Side-chain choices in a minibinder for a Wbl-type protein

The target is a 4Fe-4S Wbl-type domain-containing protein, and the sequence shown may be just one domain of it. Its binding site spans strands, loops and helices, mixing hydrophobic side chains with charged and polar ones.

Target sequence: MNQQQILDLYQWAPGICFRHPSKREVPTTHVETIRPAAGGIQDVRACKDCVVAMEEQRQEAAQRHGEPYSPGHLGSAEGGDTRR

Starting minibinder, 93 residues: SLMERDIREMFDYLKERFGEEEARRIVRRTLKRLAKELSSEREIIDAFWTIALYFLIFVRKGGVFSSLKEVMEFLEFGHKLVMARVRARKAAQ

Structure prediction before any mutation:
């Protein structure tokens, strides 16, 4: 599966990338929800470069462990949505 | 606590990659920069925890920092994001 096919698995909306805020508002996808100590809910979003980088590392990790690689799950709530 | 776990996880990552002395310098520098802009210990710790969460989101989701320079750039961005949110919250009072 190529990079564009992976990116197409995500829903994109204008936002600020948590890794590259200097790009200002660009297309981003949801990767995590956190609740800062001051209250409120913060949507942590990533641009396409960050998604590609993280998916490449997840693919490498899956290969090292002899596991099938399943892209498109960076925004999964499994084990993550209760984090601060 | 979740805060202590998260902060330790970030520190352990930095220690493994760059050594304990450098990890301590990074943490100390980050806290010192926050202390220049925030007056209460609670605000400083909450802001630091938020920066640690940004760091850990990247790492836990499979991201890798390639160099100390990349870590320092990330922490600079994290500082700016946190301080922008603090300023916006205060302006809305």
């Amino acid at each position: 599966m190529n990079q564009q096919q992976i990116l197409d698995l995500y829903q994109w909306a204008p936002g600020i990338c948590f890794r590259h805020p200097s790009k200002r508002e660009v297309p981003t996808t949801h990767v995590e929800t956190i609740r800062p100590a001051a209250g409120g809910i913060q949507d942590v979003r990533a641009c396409k470069d960050c998604v590609v980088a993280m998916e490449e590392q997840r693919q490498e990790a899956a290969q090292r462990h002899g596991e099938p690689y399943s892209p498109g799950h960076l925004g999964s709530a499994e084990g993550g949505d209760t984090r601060r | 606590s979740l805060m202590e776990r998260d902060i330790r996880e970030m520190f352990d990552y930095l220690k493994e990659r760059f050594g304990e002395e450098e990890a301590r310098r990074i943490v100390r520098r980050t806290l010192k920069r926050l202390a220049k802009e925030l007056s209460s210990e609670r605000e400083i710790i909450d802001a630091f925890w938020t920066i640690a969460l940004y760091f850990l989101i990247f790492v836990r989701k499979g991201g890798v920092f390639s160099s100390l320079k990349e870590v320092m750039e990330f922490l600079e961005f994290g500082h700016k994001l946190v301080m922008a949110r603090v300023r916006a919250r205060k302006a809305a009072q």

The starting binder meets the site mainly through helices 3 and 4. Its Ile57, Phe58 and Phe74 gather around target Phe18, while its Lys61 and Glu70 form salt bridges with target Glu32 and Arg19, respectively.

Each step edits the binder and compares the result with the reference, the best design so far. All structures and outcomes here are computed predictions, untested by experiment.

1. Q: For predicted binding, is p.Phe58Leu an upgrade or a downgrade? A: A downgrade. In the reference, Phe58 on helix 3 rests against target Phe18, Arg19 and Met54. The leucine variant has no reliably modelled binding position, so its contacts are unknown. Leucine is hydrophobic too, but probably covers too little of this patch.

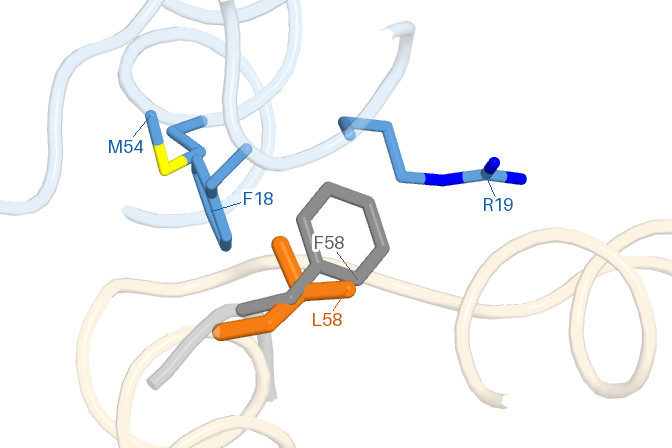
Binder edit p.Phe58Leu, with the old side chain in gray, the new one in orange, and target Phe18, Arg19 and Met54 in blue. Here and below, any dashes link polar atoms that lie close in one sampled model; a bond that most other predictions lack is treated as absent in the text.

2. Q: What does p.Ile57Met do to predicted affinity? A: It reduces it. Binder Ile57, also on helix 3, lies against target Phe18, Glu32 and Val44. With methionine, the arrangement of the complex is uncertain. A compact, branched side chain may fit this spot better than a long, flexible one.

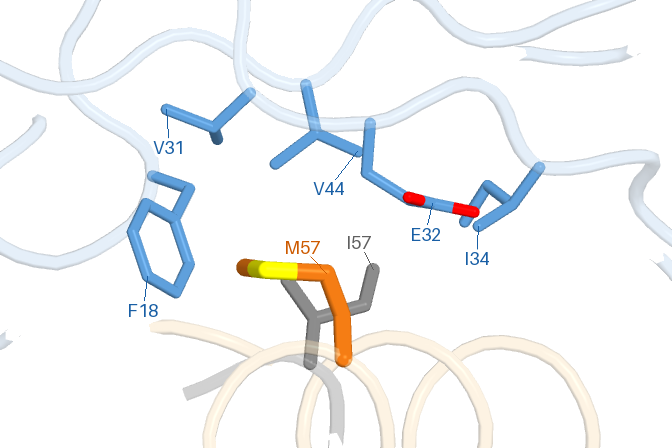
Binder edit p.Ile57Met among target Phe18, Glu32, Ile34 and Val44.

3. Q: Does the p.Leu53Trp variant gain or lose affinity against the reference? A: It is predicted to lose affinity. Leu53 on the binder's helix 3 only grazes target Ile34, and the tryptophan variant cannot be placed with confidence. Light contact does not guarantee spare room, and the double ring may be too bulky.

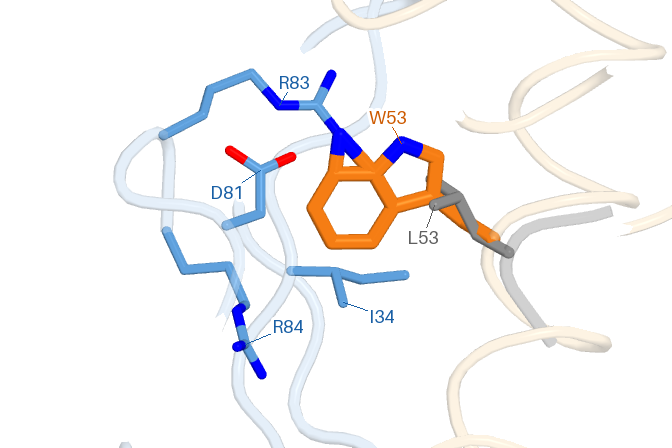
Binder edit p.Leu53Trp with target Ile34, Asp81, Arg83 and Arg84.

4. Q: In which direction is p.Ser40Asp predicted to shift affinity? A: Neither; affinity is likely about the same. This binder loop position makes no lasting contact with the target as serine or aspartate, so the added negative charge has no obvious partner. The edit is not kept.

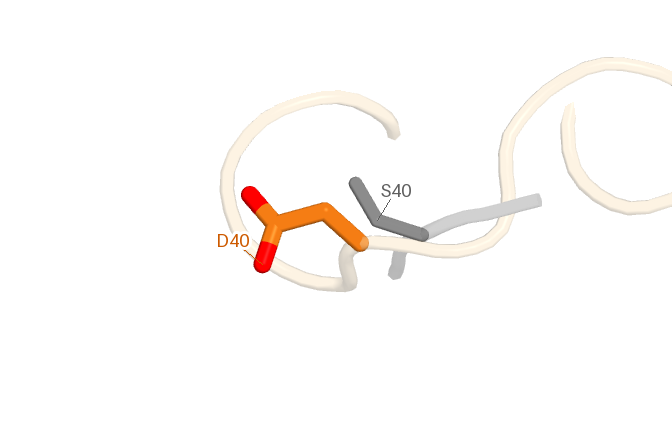
Binder edit p.Ser40Asp, with no target residue close enough to draw.

5. Q: Is p.Leu81Phe an upgrade or a downgrade for modelled binding? A: Neither; it is a sideways move. Leu81 on the binder's helix 4 brushes target Phe18 and Pro21, whereas phenylalanine brushes target Gln42. Trading one glancing contact for another seems to achieve little, and leucine stays.

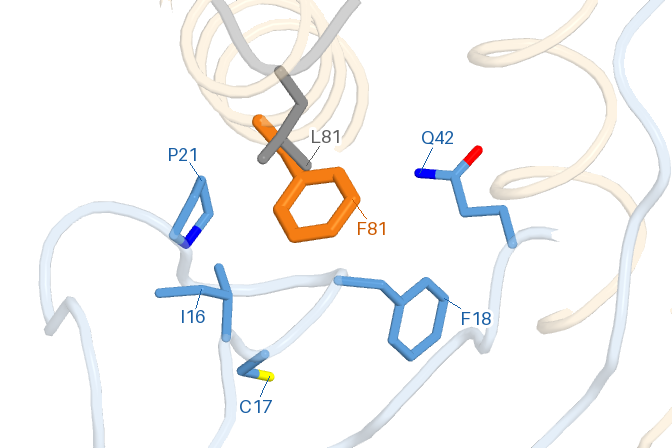
Binder edit p.Leu81Phe near target Phe18, Pro21 and Gln42.

6. Q: How does p.Asp6Gly affect computed affinity? A: It leaves it essentially alone. Asp6 on the binder's helix 1 just reaches target Arg84, and glycine has no steady contact. Elsewhere, binder Trp49 picks up target Ala37 and binder Phe77 picks up target Ile16 and Phe18, while binder Arg89 leaves target Ala38. These shifts bring no clear benefit, so the starting design remains the reference.

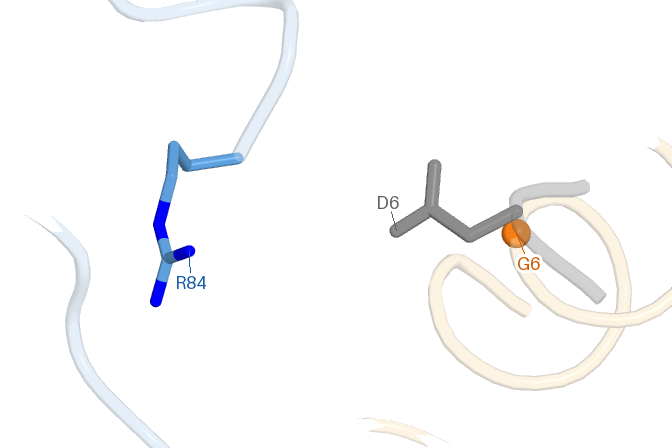
Binder edit p.Asp6Gly beside target Arg84.

7. Q: Compared with the reference, does p.Leu53Tyr gain or lose affinity? A: It loses predicted affinity. Tyrosine replaces the leucine that lightly touches target Ile34, and no dependable binding arrangement emerges. Together with the tryptophan result, this suggests that binder position 53 has little room for large aromatic rings.

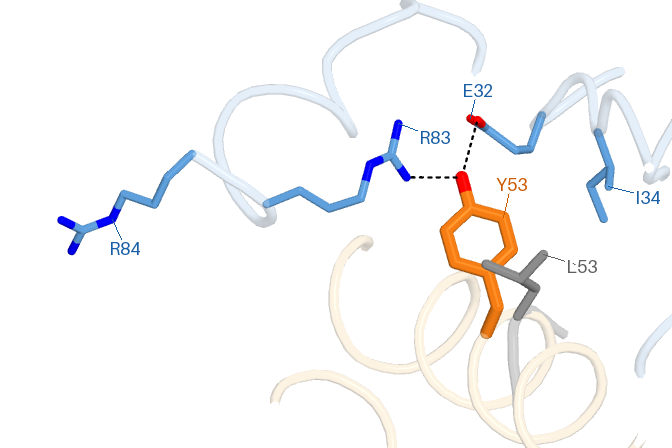
Binder edit p.Leu53Tyr with target Glu32, Ile34, Arg83 and Arg84.

8. Q: Which way is p.Phe58Trp expected to move affinity? A: Upward, by a large margin. Tryptophan keeps phenylalanine's contacts with target Phe18, Arg19 and Met54 and also reaches target Cys50. Its broader ring plausibly fills this largely hydrophobic patch more completely, which fits the setback with the smaller leucine. Binder Trp49 and Phe77 also gain contact with target Ala37 and Phe18, respectively, while binder Arg89 loses target Ala38. This variant becomes the reference.

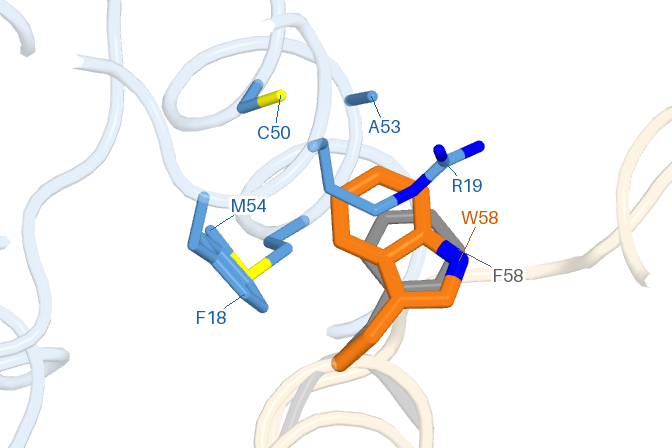
Binder edit p.Phe58Trp among target Phe18, Arg19, Cys50, Ala53 and Met54.

9. Q: For predicted binding, is the p.Gly62Leu variant an upgrade or a downgrade? A: A large downgrade. Gly62 sits in the binder loop after helix 3, skimming target Met54 and Gln57. The leucine variant yields no trustworthy model of the complex. A side chain here may crowd the target, or the loop may need backbone angles that glycine adopts most easily.

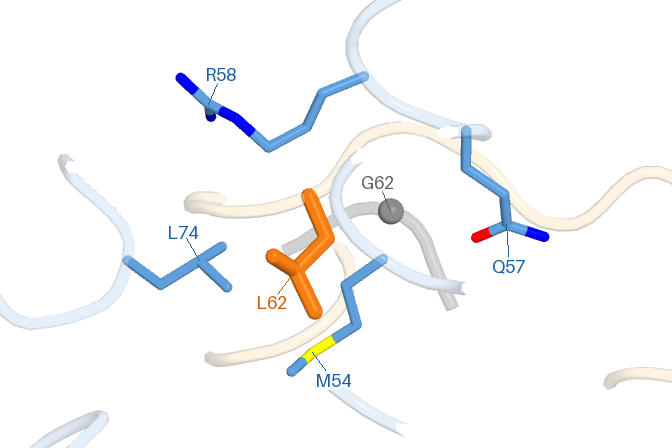
Binder edit p.Gly62Leu near target Met54, Gln57, Arg58 and Leu74.

10. Q: What does p.Trp58Gln do to modelled affinity? A: It reduces it sharply. Binder Trp58 touches target Phe18, Arg19, Cys50 and Met54, but glutamine retains only Met54. A smaller, polar side chain apparently cannot stand in for the broad ring, consistent with the other edits at this position.

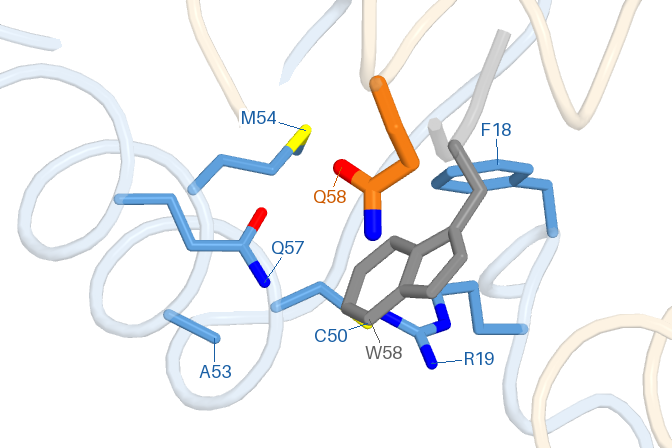
Binder edit p.Trp58Gln with target Phe18, Arg19, Cys50 and Met54.

11. Q: Does the p.Phe74Met variant gain or lose affinity relative to the reference? A: It is predicted to gain affinity. Phe74 on the binder's helix 4 contacts target Phe18 and Arg19, and methionine keeps only Phe18. However, binder Ile57 now reaches target Ile34, and binder Arg85 and Arg89 hydrogen-bond to the target backbone at Ile41 and Ala38, respectively. Replacing a rigid ring with a flexible chain may let the wider interface settle. The edit joins Trp58 in the reference.

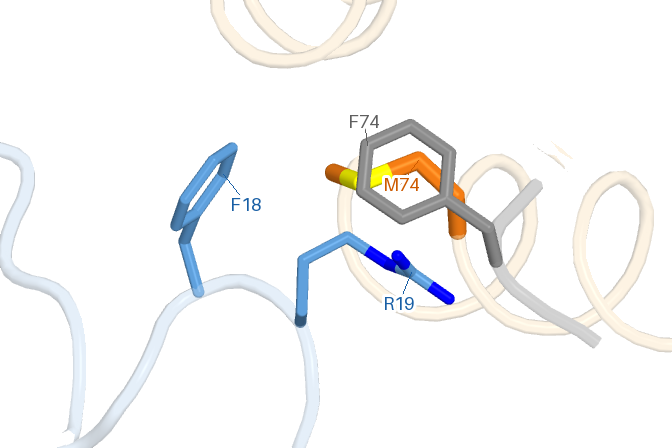
Binder edit p.Phe74Met beside target Phe18 and Arg19.

12. Q: In which direction does p.Trp49His shift predicted affinity? A: Neither; it stays about level. Although Trp49 on the binder's helix 3 touches target Ala37 in some models, it has no persistent contact in this reference, and neither does histidine. The position looks peripheral, and tryptophan stays.

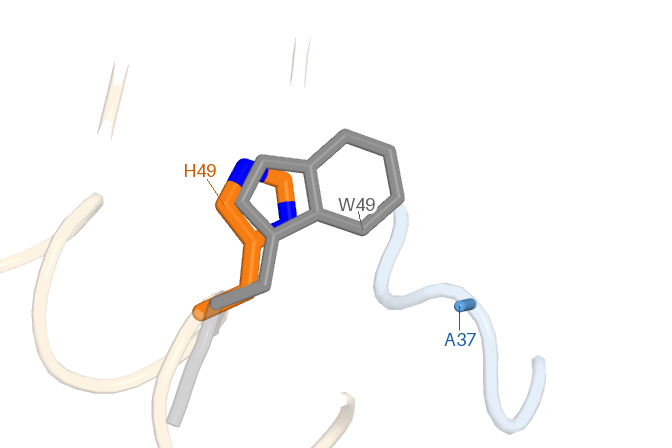
Binder edit p.Trp49His near target Ala37.

13. Q: Taken together, are p.Ile57Val and p.Phe77Ala an upgrade or a downgrade for predicted binding? A: A large upgrade. On helix 3, Val57 keeps target Phe18, Glu32 and Val44 but gives up Ile34. On helix 4, Ala77 touches target Arg19 and Pro21, where phenylalanine touches Phe18 and Pro21. Binder Trp58 now reaches target Ala53, and binder Lys61 and Val64 gain backbone hydrogen bonds with target Arg58 and Gln57, respectively. The two hydrogen bonds from step 11 disappear, as does packing between binder Tyr54 and target Gln42. The smaller side chains may let the binder sit closer to the target helix carrying Ala53, but neither edit can be credited alone. Both enter the reference.

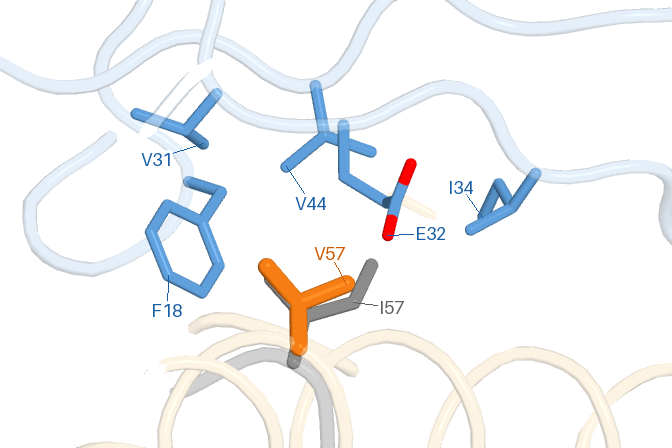
Binder edit p.Ile57Val among target Phe18, Glu32, Ile34 and Val44.

14. Q: What does p.Val64Tyr do to computed affinity? A: It leaves it about the same. In this binder loop, tyrosine preserves valine's backbone hydrogen bond with target Gln57, leans against that residue and hydrogen-bonds to target Glu60. Further hydrogen bonds appear from binder Trp58, Lys61 and Arg85. The added contacts do not explain the flat result, though polar bonds often do little more than replace bonds to water. Valine stays.

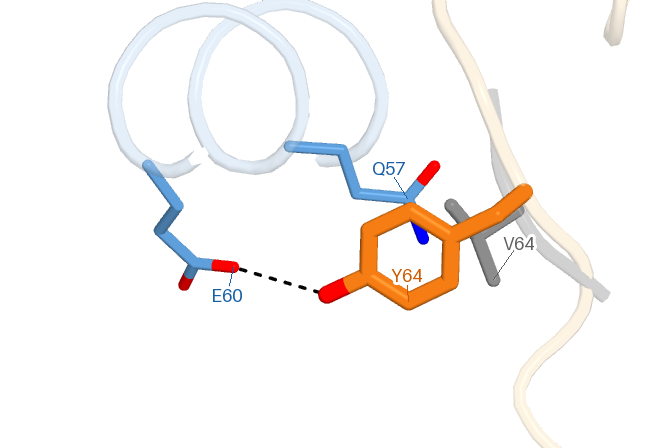
Binder edit p.Val64Tyr beside target Gln57 and Glu60.

15. Q: Does p.Leu38Ile gain or lose affinity against the reference? A: Neither; predicted affinity is roughly conserved. Neither of these similar side chains steadily engages the target from this binder loop. Binder Arg89 loses target Ala38 at no evident cost, and the reference is unchanged.

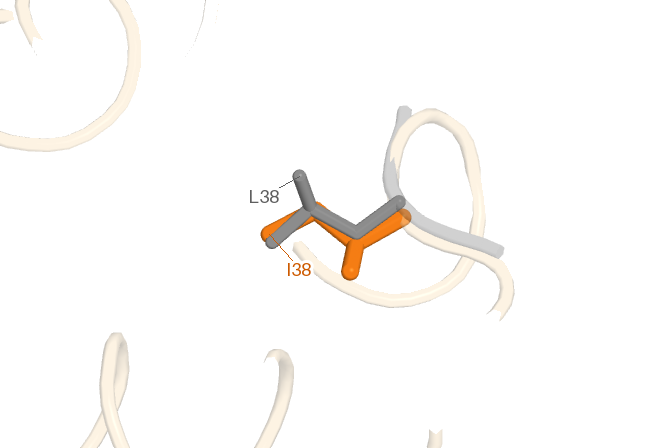
Binder edit p.Leu38Ile, with no target residue within drawing range.

16. Q: Which way is p.Met74Tyr predicted to shift affinity? A: Steeply downward. Binder Met74 touches both target Phe18 and Arg19 in the current reference, and so does tyrosine. Elsewhere, binder Phe65 loses target Arg19 and binder Arg89 loses target Ala38. As with phenylalanine here, a rigid ring may hinder neighboring packing, and tyrosine's hydroxyl could be costly to bury.

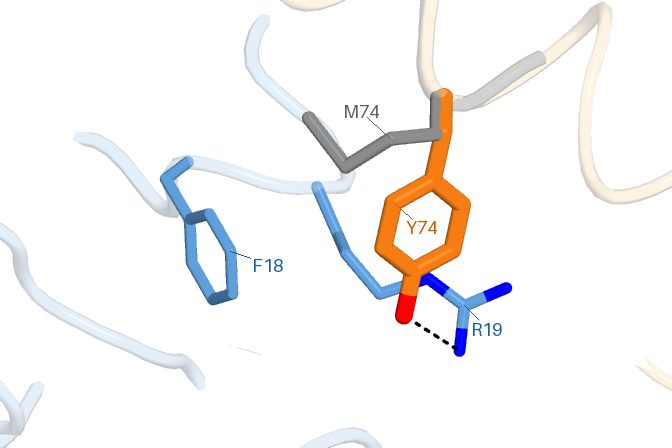
Binder edit p.Met74Tyr with target Phe18 and Arg19.

17. Q: For modelled binding, is p.Met74Val an upgrade or a downgrade? A: Neither; a sideways move. Valine keeps target Arg19 but no longer reaches Phe18, and binder Lys80 loses its hydrogen bond to target Ser22. This suggests that avoiding a ring at binder position 74 matters more than methionine's length or flexibility. Methionine is retained.

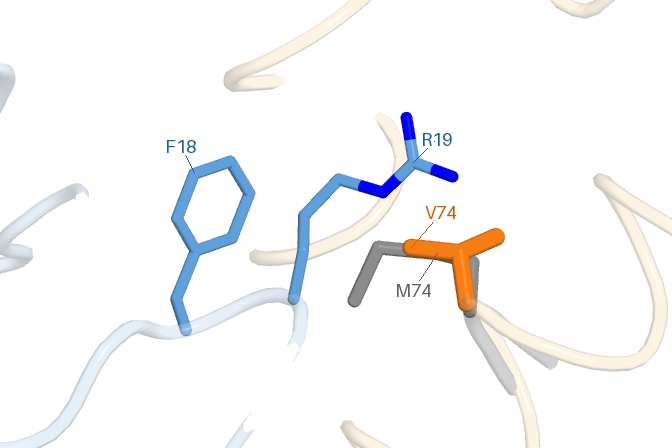
Binder edit p.Met74Val near target Phe18 and Arg19.

18. Q: What do p.Thr50Glu and p.Lys80Glu together do to predicted affinity? A: They leave it much as it is. On helix 3, Glu50 touches target Pro36 just as threonine does. On helix 4, Glu80 keeps target Pro21 but lacks lysine's hydrogen bond to Ser22. Binder Tyr54 gains contact with target Phe18 and loses its hydrogen bond to Gln42. Binder Glu70 loses its salt bridge with target Arg19, and binder Arg89 leaves target Ala38. These changes may be minor or may offset each other, and neither edit is kept.

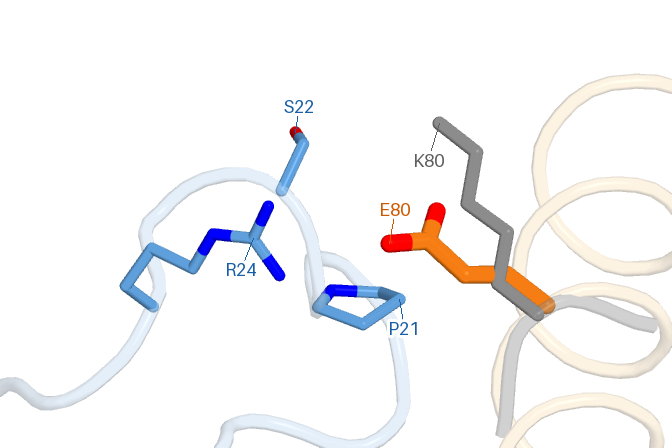
Binder edit p.Lys80Glu near target Pro21, Ser22 and Arg24.

The best design overall comes from step 13 and carries p.Ile57Val, p.Phe58Trp, p.Phe74Met and p.Phe77Ala. It is predicted to bind far better than the start, and its interface is modelled with confidence.

Final sequence: SLMERDIREMFDYLKERFGEEEARRIVRRTLKRLAKELSSEREIIDAFWTIALYFLVWVRKGGVFSSLKEVMEMLEAGHKLVMARVRARKAAQ

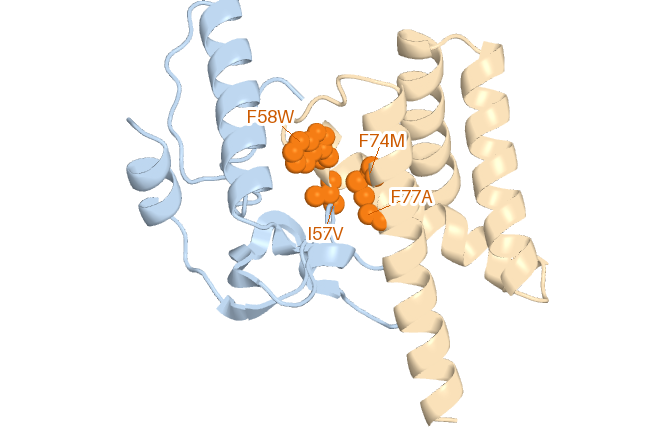
The whole final complex, with the target in pale blue, the binder in pale orange and side chains that differ from the start as orange spheres.

So what does this target want from a binder? The predictions favor a hydrophobic core around target Phe18, with bulk in one particular place: tryptophan at binder position 58, spanning target Phe18, Arg19, Cys50, Ala53 and Met54. Around it they favor more modest side chains, with leucine at 53, methionine or valine at 74, and valine at 57 paired with alanine at 77.

Polar contacts border that core in the final model. Binder Lys61 pairs with target Glu32, binder Glu70 with target Arg19, and binder Tyr54 with target Gln42, although no step edits these residues directly.

The predictions argue against a smaller or polar residue at binder position 58, methionine at 57, and aromatic rings at 53 or 74. They also favor keeping glycine over a bulky leucine at 62, where the binder's loop passes close to the target.